Fitting an antibody to a charged helical surface

How does an antibody grip helices where acidic and basic side chains mingle with hydrophobic ones? Covering a nonpolar patch is usually favorable, but stripping water from a nearby charge is costly unless it finds a new partner. Our target, a four helix bundle protein from Chitinophagaceae, poses this problem. All structures here are modelled, so every effect on binding is a prediction rather than a measurement.

Target: MFLKLNHQKLDVYDASQRLVFECYKLCKSLPPEERFGMISQVRRAALSIHLNISEGASRKSQTERKRYYEIARGSIVELDASLDVANSLNYIRKEDISDLGKAIIRCFQILSGLMR

Starting antibody Fv: VH: EVQLQESGPSLVKPSQTLSLTCSVTGDSITSSFWSWIRKFPGNKLEYMGYISFSGKTLYHPSLKSRISITRDTSKNQHYLQLSSVTTEDTATYYCANREDFYWGEGTLVTVSA VL: DIVLTQSPATLSVTPGDSVSLSCRASQSVDNMLHWYQQKSHESPRLLIKYADDLESGIPSRFSGSGSGTDFTLSINSVETEDFGMYFCQQNYDRLSTFGGGTKLEIK

The predicted pose of the binder on its target:
Amino acid sequence: MFLKLNHQKLDVYDASQRLVFECYKLCKSLPPEERFGMISQVRRAALSIHLNISEGASRKSQTERKRYYEIARGSIVELDASLDVANSLNYIRKEDISDLGKAIIRCFQILSGLMR
Amino acid sequence: EVQLQESGPSLVKPSQTLSLTCSVTGDSITSSFWSWIRKFPGNKLEYMGYISFSGKTLYHPSLKSRISITRDTSKNQHYLQLSSVTTEDTATYYCANREDFYWGEGTLVTVSA
Amino acid sequence: DIVLTQSPATLSVTPGDSVSLSCRASQSVDNMLHWYQQKSHESPRLLIKYADDLESGIPSRFSGSGSGTDFTLSINSVETEDFGMYFCQQNYDRLSTFGGGTKLEIK
Repeated sequence: MFLKLNHQKLDVYDASQRLVFECYKLCKSLPPEERFGMISQVRRAALSIHLNISEGASRKSQTERKRYYEIARGSIVELDASLDVANSLNYIRKEDISDLGKAIIRCFQILSGLMR
Repeated sequence: EVQLQESGPSLVKPSQTLSLTCSVTGDSITSSFWSWIRKFPGNKLEYMGYISFSGKTLYHPSLKSRISITRDTSKNQHYLQLSSVTTEDTATYYCANREDFYWGEGTLVTVSA
Repeated sequence: DIVLTQSPATLSVTPGDSVSLSCRASQSVDNMLHWYQQKSHESPRLLIKYADDLESGIPSRFSGSGSGTDFTLSINSVETEDFGMYFCQQNYDRLSTFGGGTKLEIK
């Protein structure tokens, strides 16, 4: 926001911001009893993705960048698994969160490529 | 199936504003980033800019004083305006989906007196 | 801006030859490098995304390799339909850029 660093110029920065936006939108459709359960976990995973991408992109060492990107990709897997549970509990339907699904797949593809 | 179609005048006079429409079918324009790209005579491609899912824009620095990319989400369209055109703006103009790499058919715009 | 330099500018071959096209970036773009084919009067067609990921529906004779600054598009056994222009594109930055192109033409 206030720092004008190279990571803010990157496409992956925007892609992960999009993912966070879609996750917070999804949480509005989860039941209130999940406030400190699934809602908390989804929000934490979403922010972890964006924050680790931002941290990784700021590192000069390729080895350190890949380490942060791996953490971010792991948080994407956690997020996707949480959505499977939400679907099984009938909180959501897969077809109603297609934009979130697209954002997940995109970030996963980008991160997987960056880590090679 | 996602389809992108450019439309607008094929002939524009110098100093006027070039205005183009990209009509998107098969996808929502709030679900992705949408680019404008032009191809000059001689096969040089220039990325002009995009409009994001949230309506934020990025413009090529050389165009920043003359370019505007806007959208109408109710019509599922986004628009390119390029003011104060010269003959050097003669090009084929494409709209594209930045994330999925779909391109429209392109439209040739000639700037001539 | 990230400059992409493609070489050679023109490549003359006979059908059946195998060829390699080069794209060099002025700074690292990691794997965020994509390859397109464009024939006369057509829109660019995506061949390879993210340096080496073959797009669905593209023949397996096309392949991509490289990362960082040096990228290669390979065509094994060129077919007559492969003649045309080839462009690389980076979107590592929000401001995307394209290479100058390589024309693949019949010898």

Numbering is sequential along each chain. Each mutant is made from, and compared with, the best design so far.

Q: What does light-chain p.Asn91Ser, in CDR-L3, do?

A: It is predicted to strengthen binding and is kept. The starting antibody has no reliable placement, whereas this mutant docks with light-chain Ser91 grazing target Asp11. So faint a contact explains little, though a smaller side chain may fit more easily.

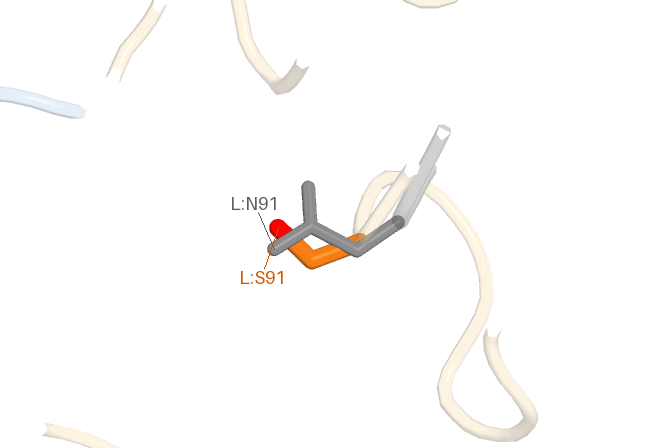
Light-chain p.Asn91Ser, with no target residue near enough to draw; close-ups show old side chains gray, new ones orange and target residues blue. The close-ups each come from a single predicted structure, whose polar contacts are dashed; some don't hold up in repeat predictions, and the text doesn't count them.

Q: What about light-chain p.Tyr50Ala/p.Ser91Val?

A: Computed binding drops sharply, and the placement becomes uncertain. Alanine removes a CDR-L2 ring that lies against target Gln109 and Ile110, while valine adds branching near target Asp11. Either could be responsible.

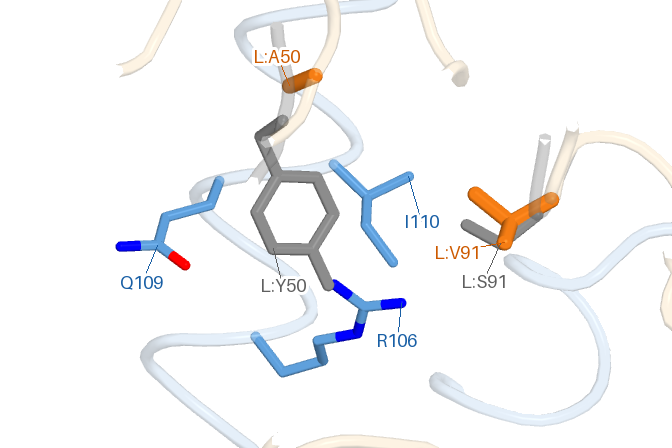
Light-chain p.Tyr50Ala/p.Ser91Val with target Arg106, Gln109 and Ile110.

Q: How does light-chain p.Asn31Gly/p.Asp93Glu fare?

A: Computed binding goes up, and both are kept. In CDR-L1, asparagine rests against target Gly113, whereas glycine makes a backbone-to-backbone hydrogen bond with it, perhaps by letting the loop approach closer. The glutamate, like the aspartate, only skims target Lys9, Leu10 and Asp11. Neither substitution is tested alone.

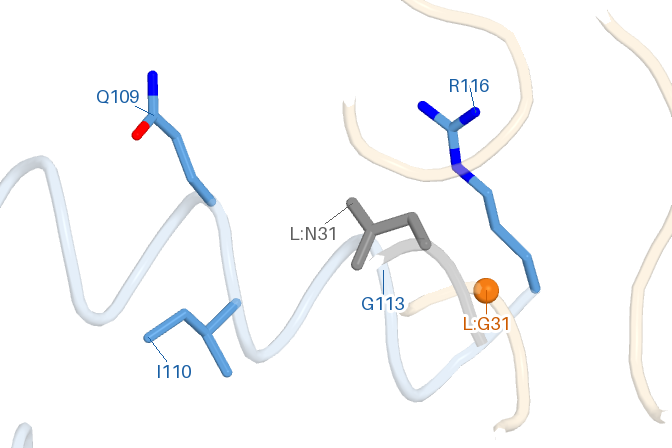
Light-chain p.Asn31Gly with target Ile110, Gly113 and Arg116.

Q: What follows from heavy-chain p.Phe53Arg with light-chain p.Tyr92Lys?

A: The pair is predicted to weaken binding greatly, leaving no dependable pose. The CDR-H2 phenylalanine normally covers target Arg18 and Phe21, and the CDR-L3 tyrosine covers target Leu10 and Leu114. Flexible cations probably replace these rings poorly.

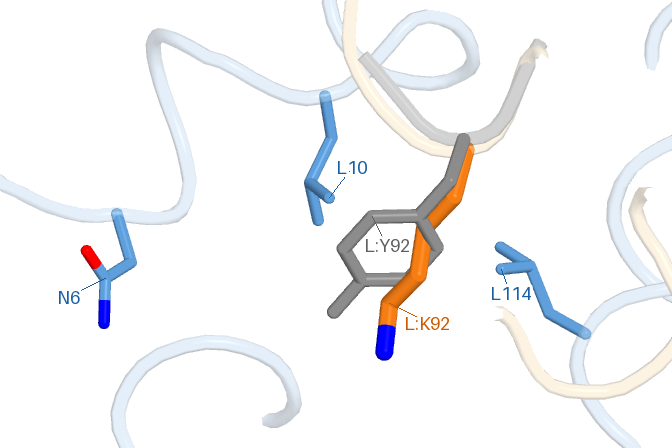
Light-chain p.Tyr92Lys with target Asn6, Leu10 and Leu114.

Q: And light-chain p.Ala51Leu, in CDR-L2?

A: Computed binding hardly moves, so alanine stays. Leucine gains contact with target Arg116, but light-chain Ser67 loses its hydrogen bond to that residue's backbone. The effects may cancel.

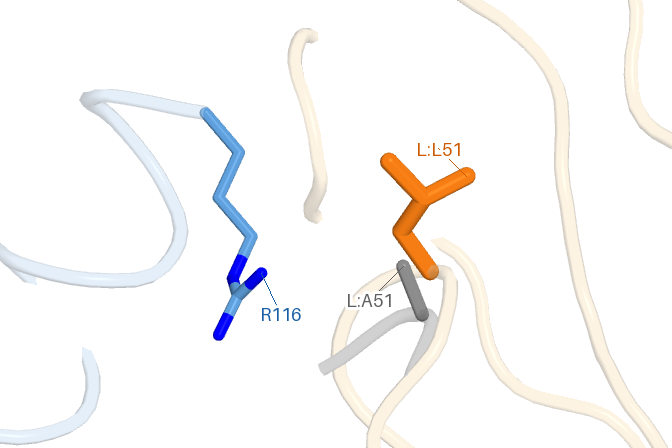
Light-chain p.Ala51Leu with target Arg116.

Q: What happens with heavy-chain p.Tyr50Leu/p.Glu99Gln?

A: Predicted binding is about the same, and neither is adopted. Leucine cannot make tyrosine's hydrogen bond to target Asp14, while the CDR-H3 glutamine still leans on target Arg106. The hydroxyl and the charge seem dispensable in this combination.

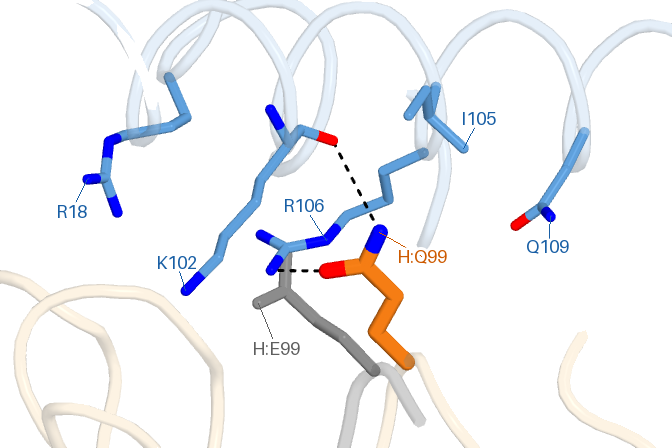
Heavy-chain p.Glu99Gln with target Arg18, Lys102 and Arg106.

Q: Suppose we combine heavy-chain p.Phe53Thr/p.Asp100Glu with light-chain p.Asp30Glu?

A: Computed binding stays level, and the mutant is set aside. The heavy chain loses contact with target Phe21 and a salt bridge to target Arg106. The longer light-chain acid reaches target Arg65, possibly compensating.

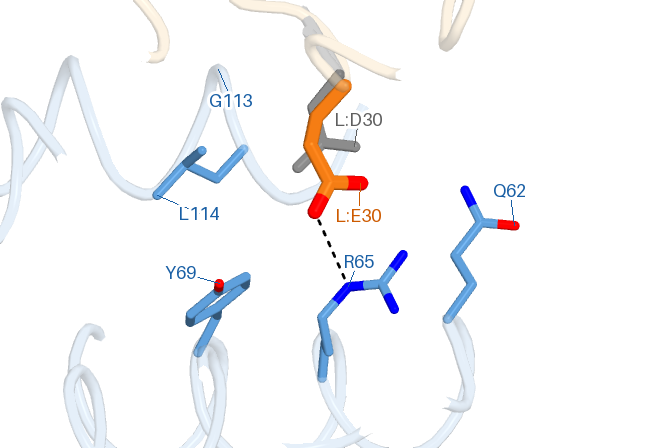
Light-chain p.Asp30Glu with target Arg65 and Leu114.

Q: What of heavy-chain p.Tyr50His/p.Phe53Val with light-chain p.Ser91Gly?

A: Together they are predicted to strengthen binding, and all carry forward. Histidine gives up the hydrogen bond to target Asp14, valine touches target Arg18 but not Phe21, and glycine still brushes target Asp11. These contacts do not explain the gain, although hydrogen bonds appear elsewhere, to target Lys102 and Gln62.

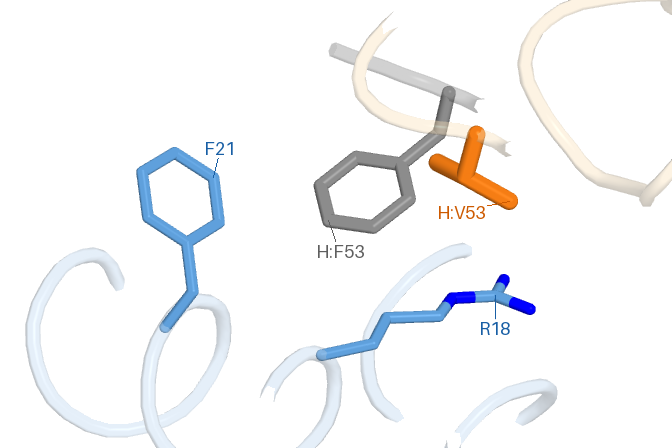
Heavy-chain p.Phe53Val with target Arg18 and Phe21.

Q: What does light-chain p.Gly31Tyr do?

A: Computed binding falls steeply, with no convincing placement. A large ring probably cannot fit where the glycine backbone bonds to target Gly113.

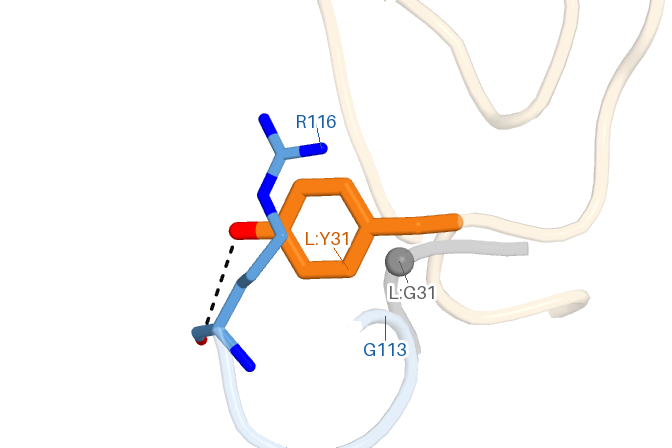
Light-chain p.Gly31Tyr with target Gly113 and Arg116.

Q: And the reversal, light-chain p.Gly91Ser?

A: Predicted binding is essentially unchanged, and glycine stays. Both residues make only glancing contact with target Asp11, and their equivalence suggests that the earlier gain owes more to the heavy-chain substitutions.

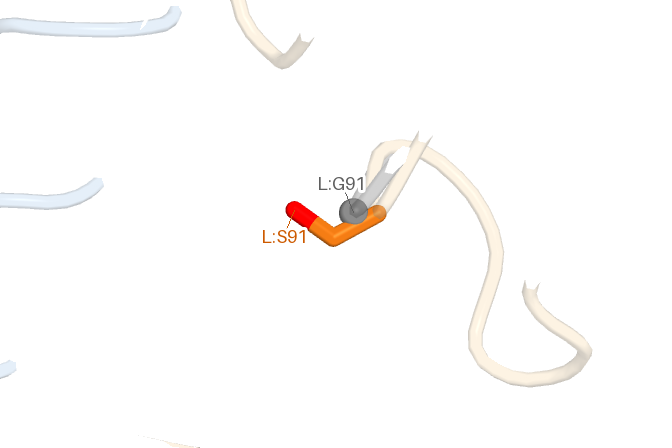
Light-chain p.Gly91Ser, with no target residue near enough to draw.

Q: How does heavy-chain p.Val53Phe with light-chain p.Met32Ile fare?

A: Computed binding rises, making this the best design so far. The restored ring regains target Phe21. Isoleucine meets target Ile110, Gly113 and Leu114 just as methionine does, but is less flexible. Either substitution may supply the benefit.

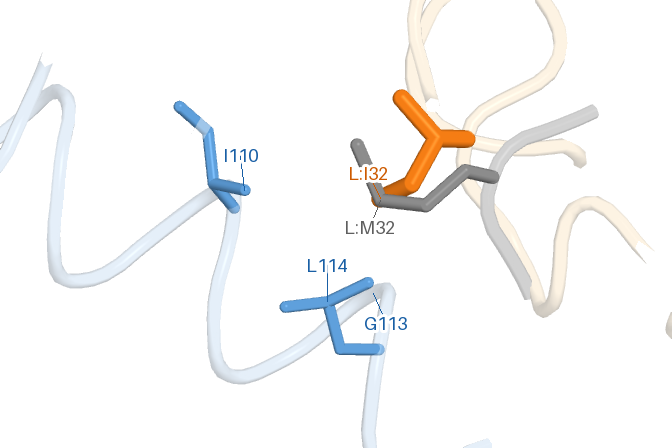
Light-chain p.Met32Ile with target Ile110, Gly113 and Leu114.

Q: What about light-chain p.Gly31Asp/p.Tyr92Phe/p.Arg94Tyr?

A: This mutant is predicted to weaken binding severely and has no trustworthy pose. It replaces the glycine beside target Gly113, removes a hydroxyl from the ring over target Leu10 and Leu114, and discards arginine's salt bridge to target Asp14. Their costs cannot be separated here.

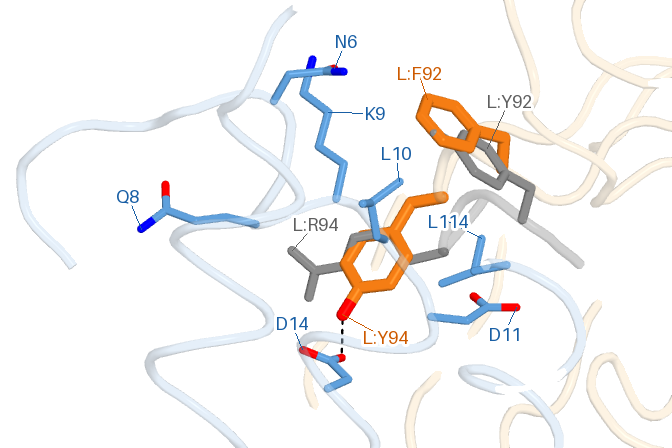
Light-chain p.Tyr92Phe/p.Arg94Tyr with target Lys9, Leu10, Asp14 and Leu114.

Q: What comes of light-chain p.Asp30Glu/p.Gly31Asp?

A: Computed binding goes far down. Light-chain Glu30 retains contact with target Leu114, and light-chain Asp31 gains a salt bridge to target Arg116, but the backbone bond to target Gly113 disappears. Since light-chain Glu30 is tolerated in an earlier combination, losing glycine is the likelier cause.

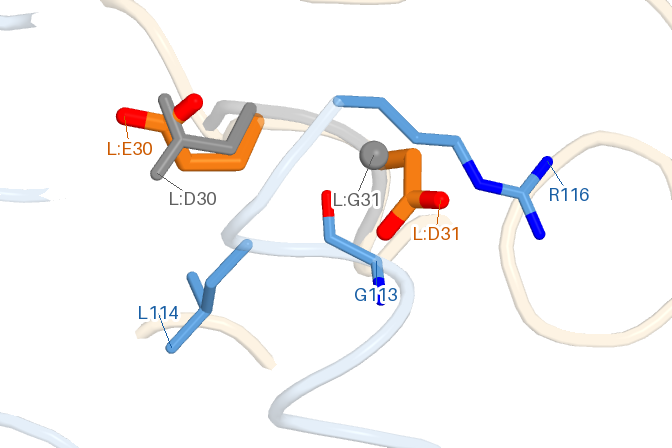
Light-chain p.Asp30Glu/p.Gly31Asp with target Gly113, Leu114 and Arg116.

Q: And light-chain p.Asp30Leu/p.Ile32Phe?

A: Predicted binding is much weaker, and the docking becomes unreliable. Both original residues touch target Leu114. Phenylalanine may overfill isoleucine's space beside target Ile110 and Gly113, though losing the acid could also matter.

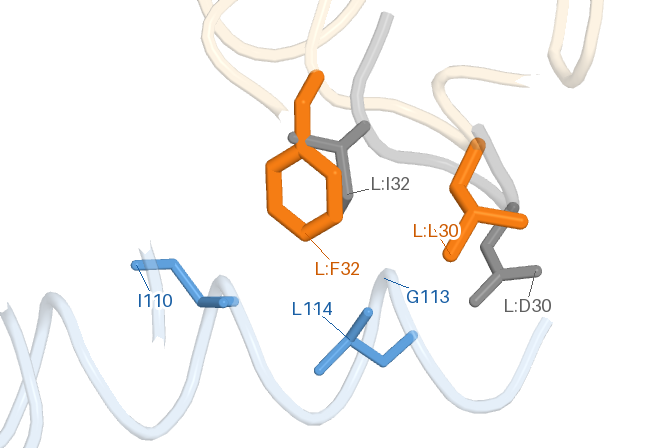
Light-chain p.Asp30Leu/p.Ile32Phe with target Ile110, Gly113 and Leu114.

Q: What does heavy-chain p.Phe33Arg, in CDR-H1, do?

A: Computed binding holds about steady, so phenylalanine remains. Arginine trades ring contact with target Asp14 for salt bridges to target Asp11 and Asp14. The cost of dehydrating those charges may offset their attraction.

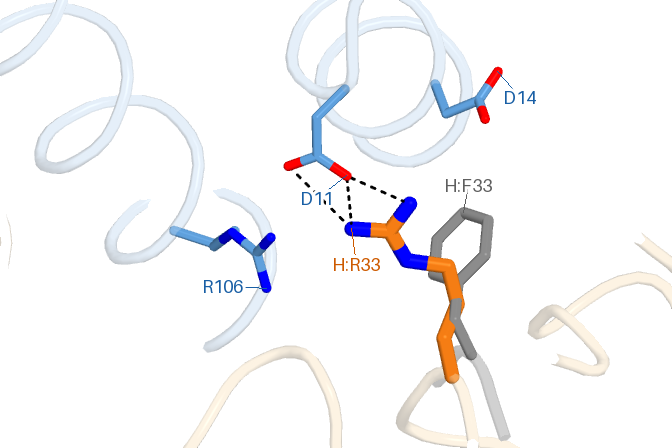
Heavy-chain p.Phe33Arg with target Asp11, Asp14 and Arg106.

Q: What does light-chain p.Tyr50Glu, in CDR-L2, do?

A: It is predicted to strengthen binding and is kept. Tyrosine lies against target Gln109 and Ile110. Glutamate forms a salt bridge with target Arg106, touches target Gln109 and Gly113, and hydrogen-bonds through its backbone to target Arg116. An acid plausibly suits this arginine-flanked stretch, though heavy-chain contacts also shift.

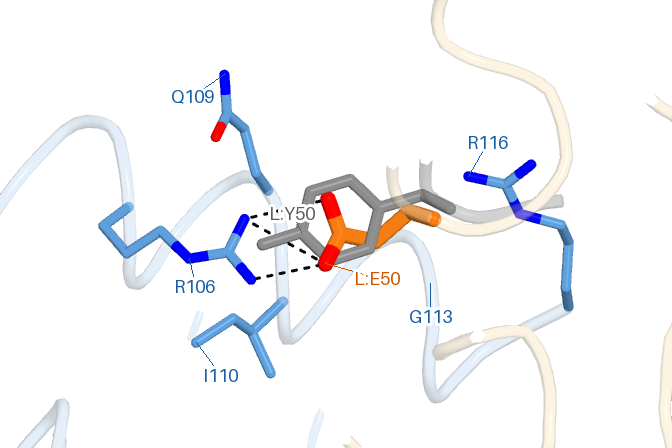
Light-chain p.Tyr50Glu with target Arg106, Gln109, Gly113 and Arg116.

Q: How does heavy-chain p.Ser32Ala/p.Phe33Val fare?

A: Computed binding goes down heavily. Alanine scarcely reaches target Arg18, where serine sits snugly, and valine loses the ring's contact with target Asp14. The smaller pair probably leaves CDR-H1 loosely fitted.

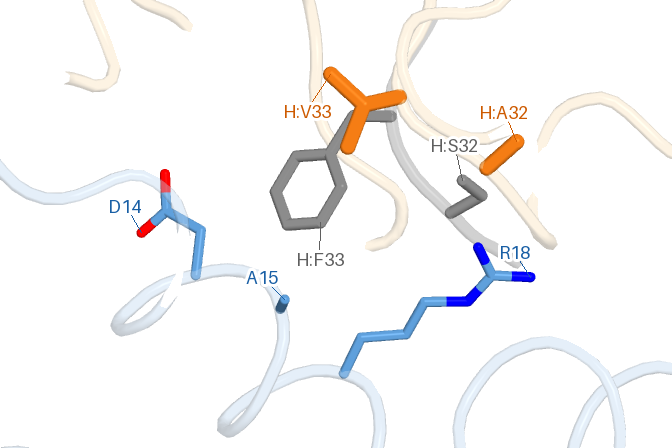
Heavy-chain p.Ser32Ala/p.Phe33Val with target Asp14, Ala15 and Arg18.

Q: What about light-chain p.Asp30Trp/p.Lys49Leu/p.Asp53His?

A: The combination is predicted to weaken binding. Tryptophan keeps contact with target Leu114 and adds target Gln62 and Arg65. The framework leucine and CDR-L2 histidine remain at the fringe near target Gln109. The contacts offer no clear explanation.

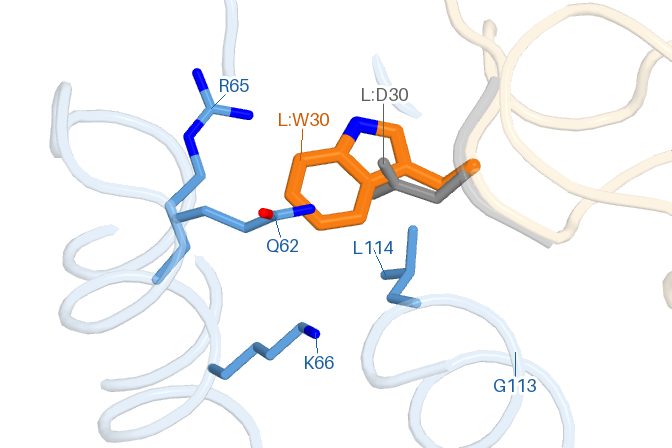
Light-chain p.Asp30Trp with target Gln62, Arg65 and Leu114.

The best design overall carries heavy-chain p.Tyr50His and light-chain p.Asn31Gly/p.Met32Ile/p.Tyr50Glu/p.Asn91Gly/p.Asp93Glu. Its interface is modelled with confidence, and its predicted binding is far stronger than at the start.

Final sequences: VH: EVQLQESGPSLVKPSQTLSLTCSVTGDSITSSFWSWIRKFPGNKLEYMGHISFSGKTLYHPSLKSRISITRDTSKNQHYLQLSSVTTEDTATYYCANREDFYWGEGTLVTVSA VL: DIVLTQSPATLSVTPGDSVSLSCRASQSVDGILHWYQQKSHESPRLLIKEADDLESGIPSRFSGSGSGTDFTLSINSVETEDFGMYFCQQGYERLSTFGGGTKLEIK

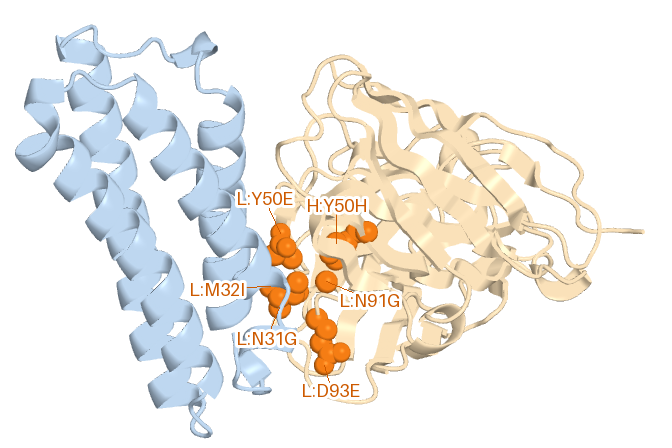
The final complex, with the target pale blue, the binder pale orange and side chains that differ from the start as orange spheres.

So what does this target want? Around target Ile110, Gly113, Leu114 and Leu10, the predictions favor a close fit: light-chain Gly31 for backbone bonding, an aliphatic side chain such as light-chain Ile32, and the ring of light-chain Tyr92. Light-chain position 91 appears to suit glycine or serine.

Around the charges, they favor light-chain Glu50 facing target Arg106. The model also pairs light-chain Arg94 with target Asp14, and heavy-chain Arg98, Glu99 and Asp100 with target Asp11, Arg106 and Arg18, respectively. Heavy-chain Phe53 covers target Phe21, although smaller residues are tolerated in combinations, and heavy-chain position 33 accepts phenylalanine or arginine, both long enough to reach target Asp14.

The predictions argue most clearly against enlarging light-chain Gly31. Combined substitutions also caution against extra bulk at light-chain 32, shrinking heavy-chain 32 and 33 together, and placing cations at heavy-chain 53 and light-chain 92. Added salt bridges are no guarantee of better predicted binding, especially when they displace a close backbone fit.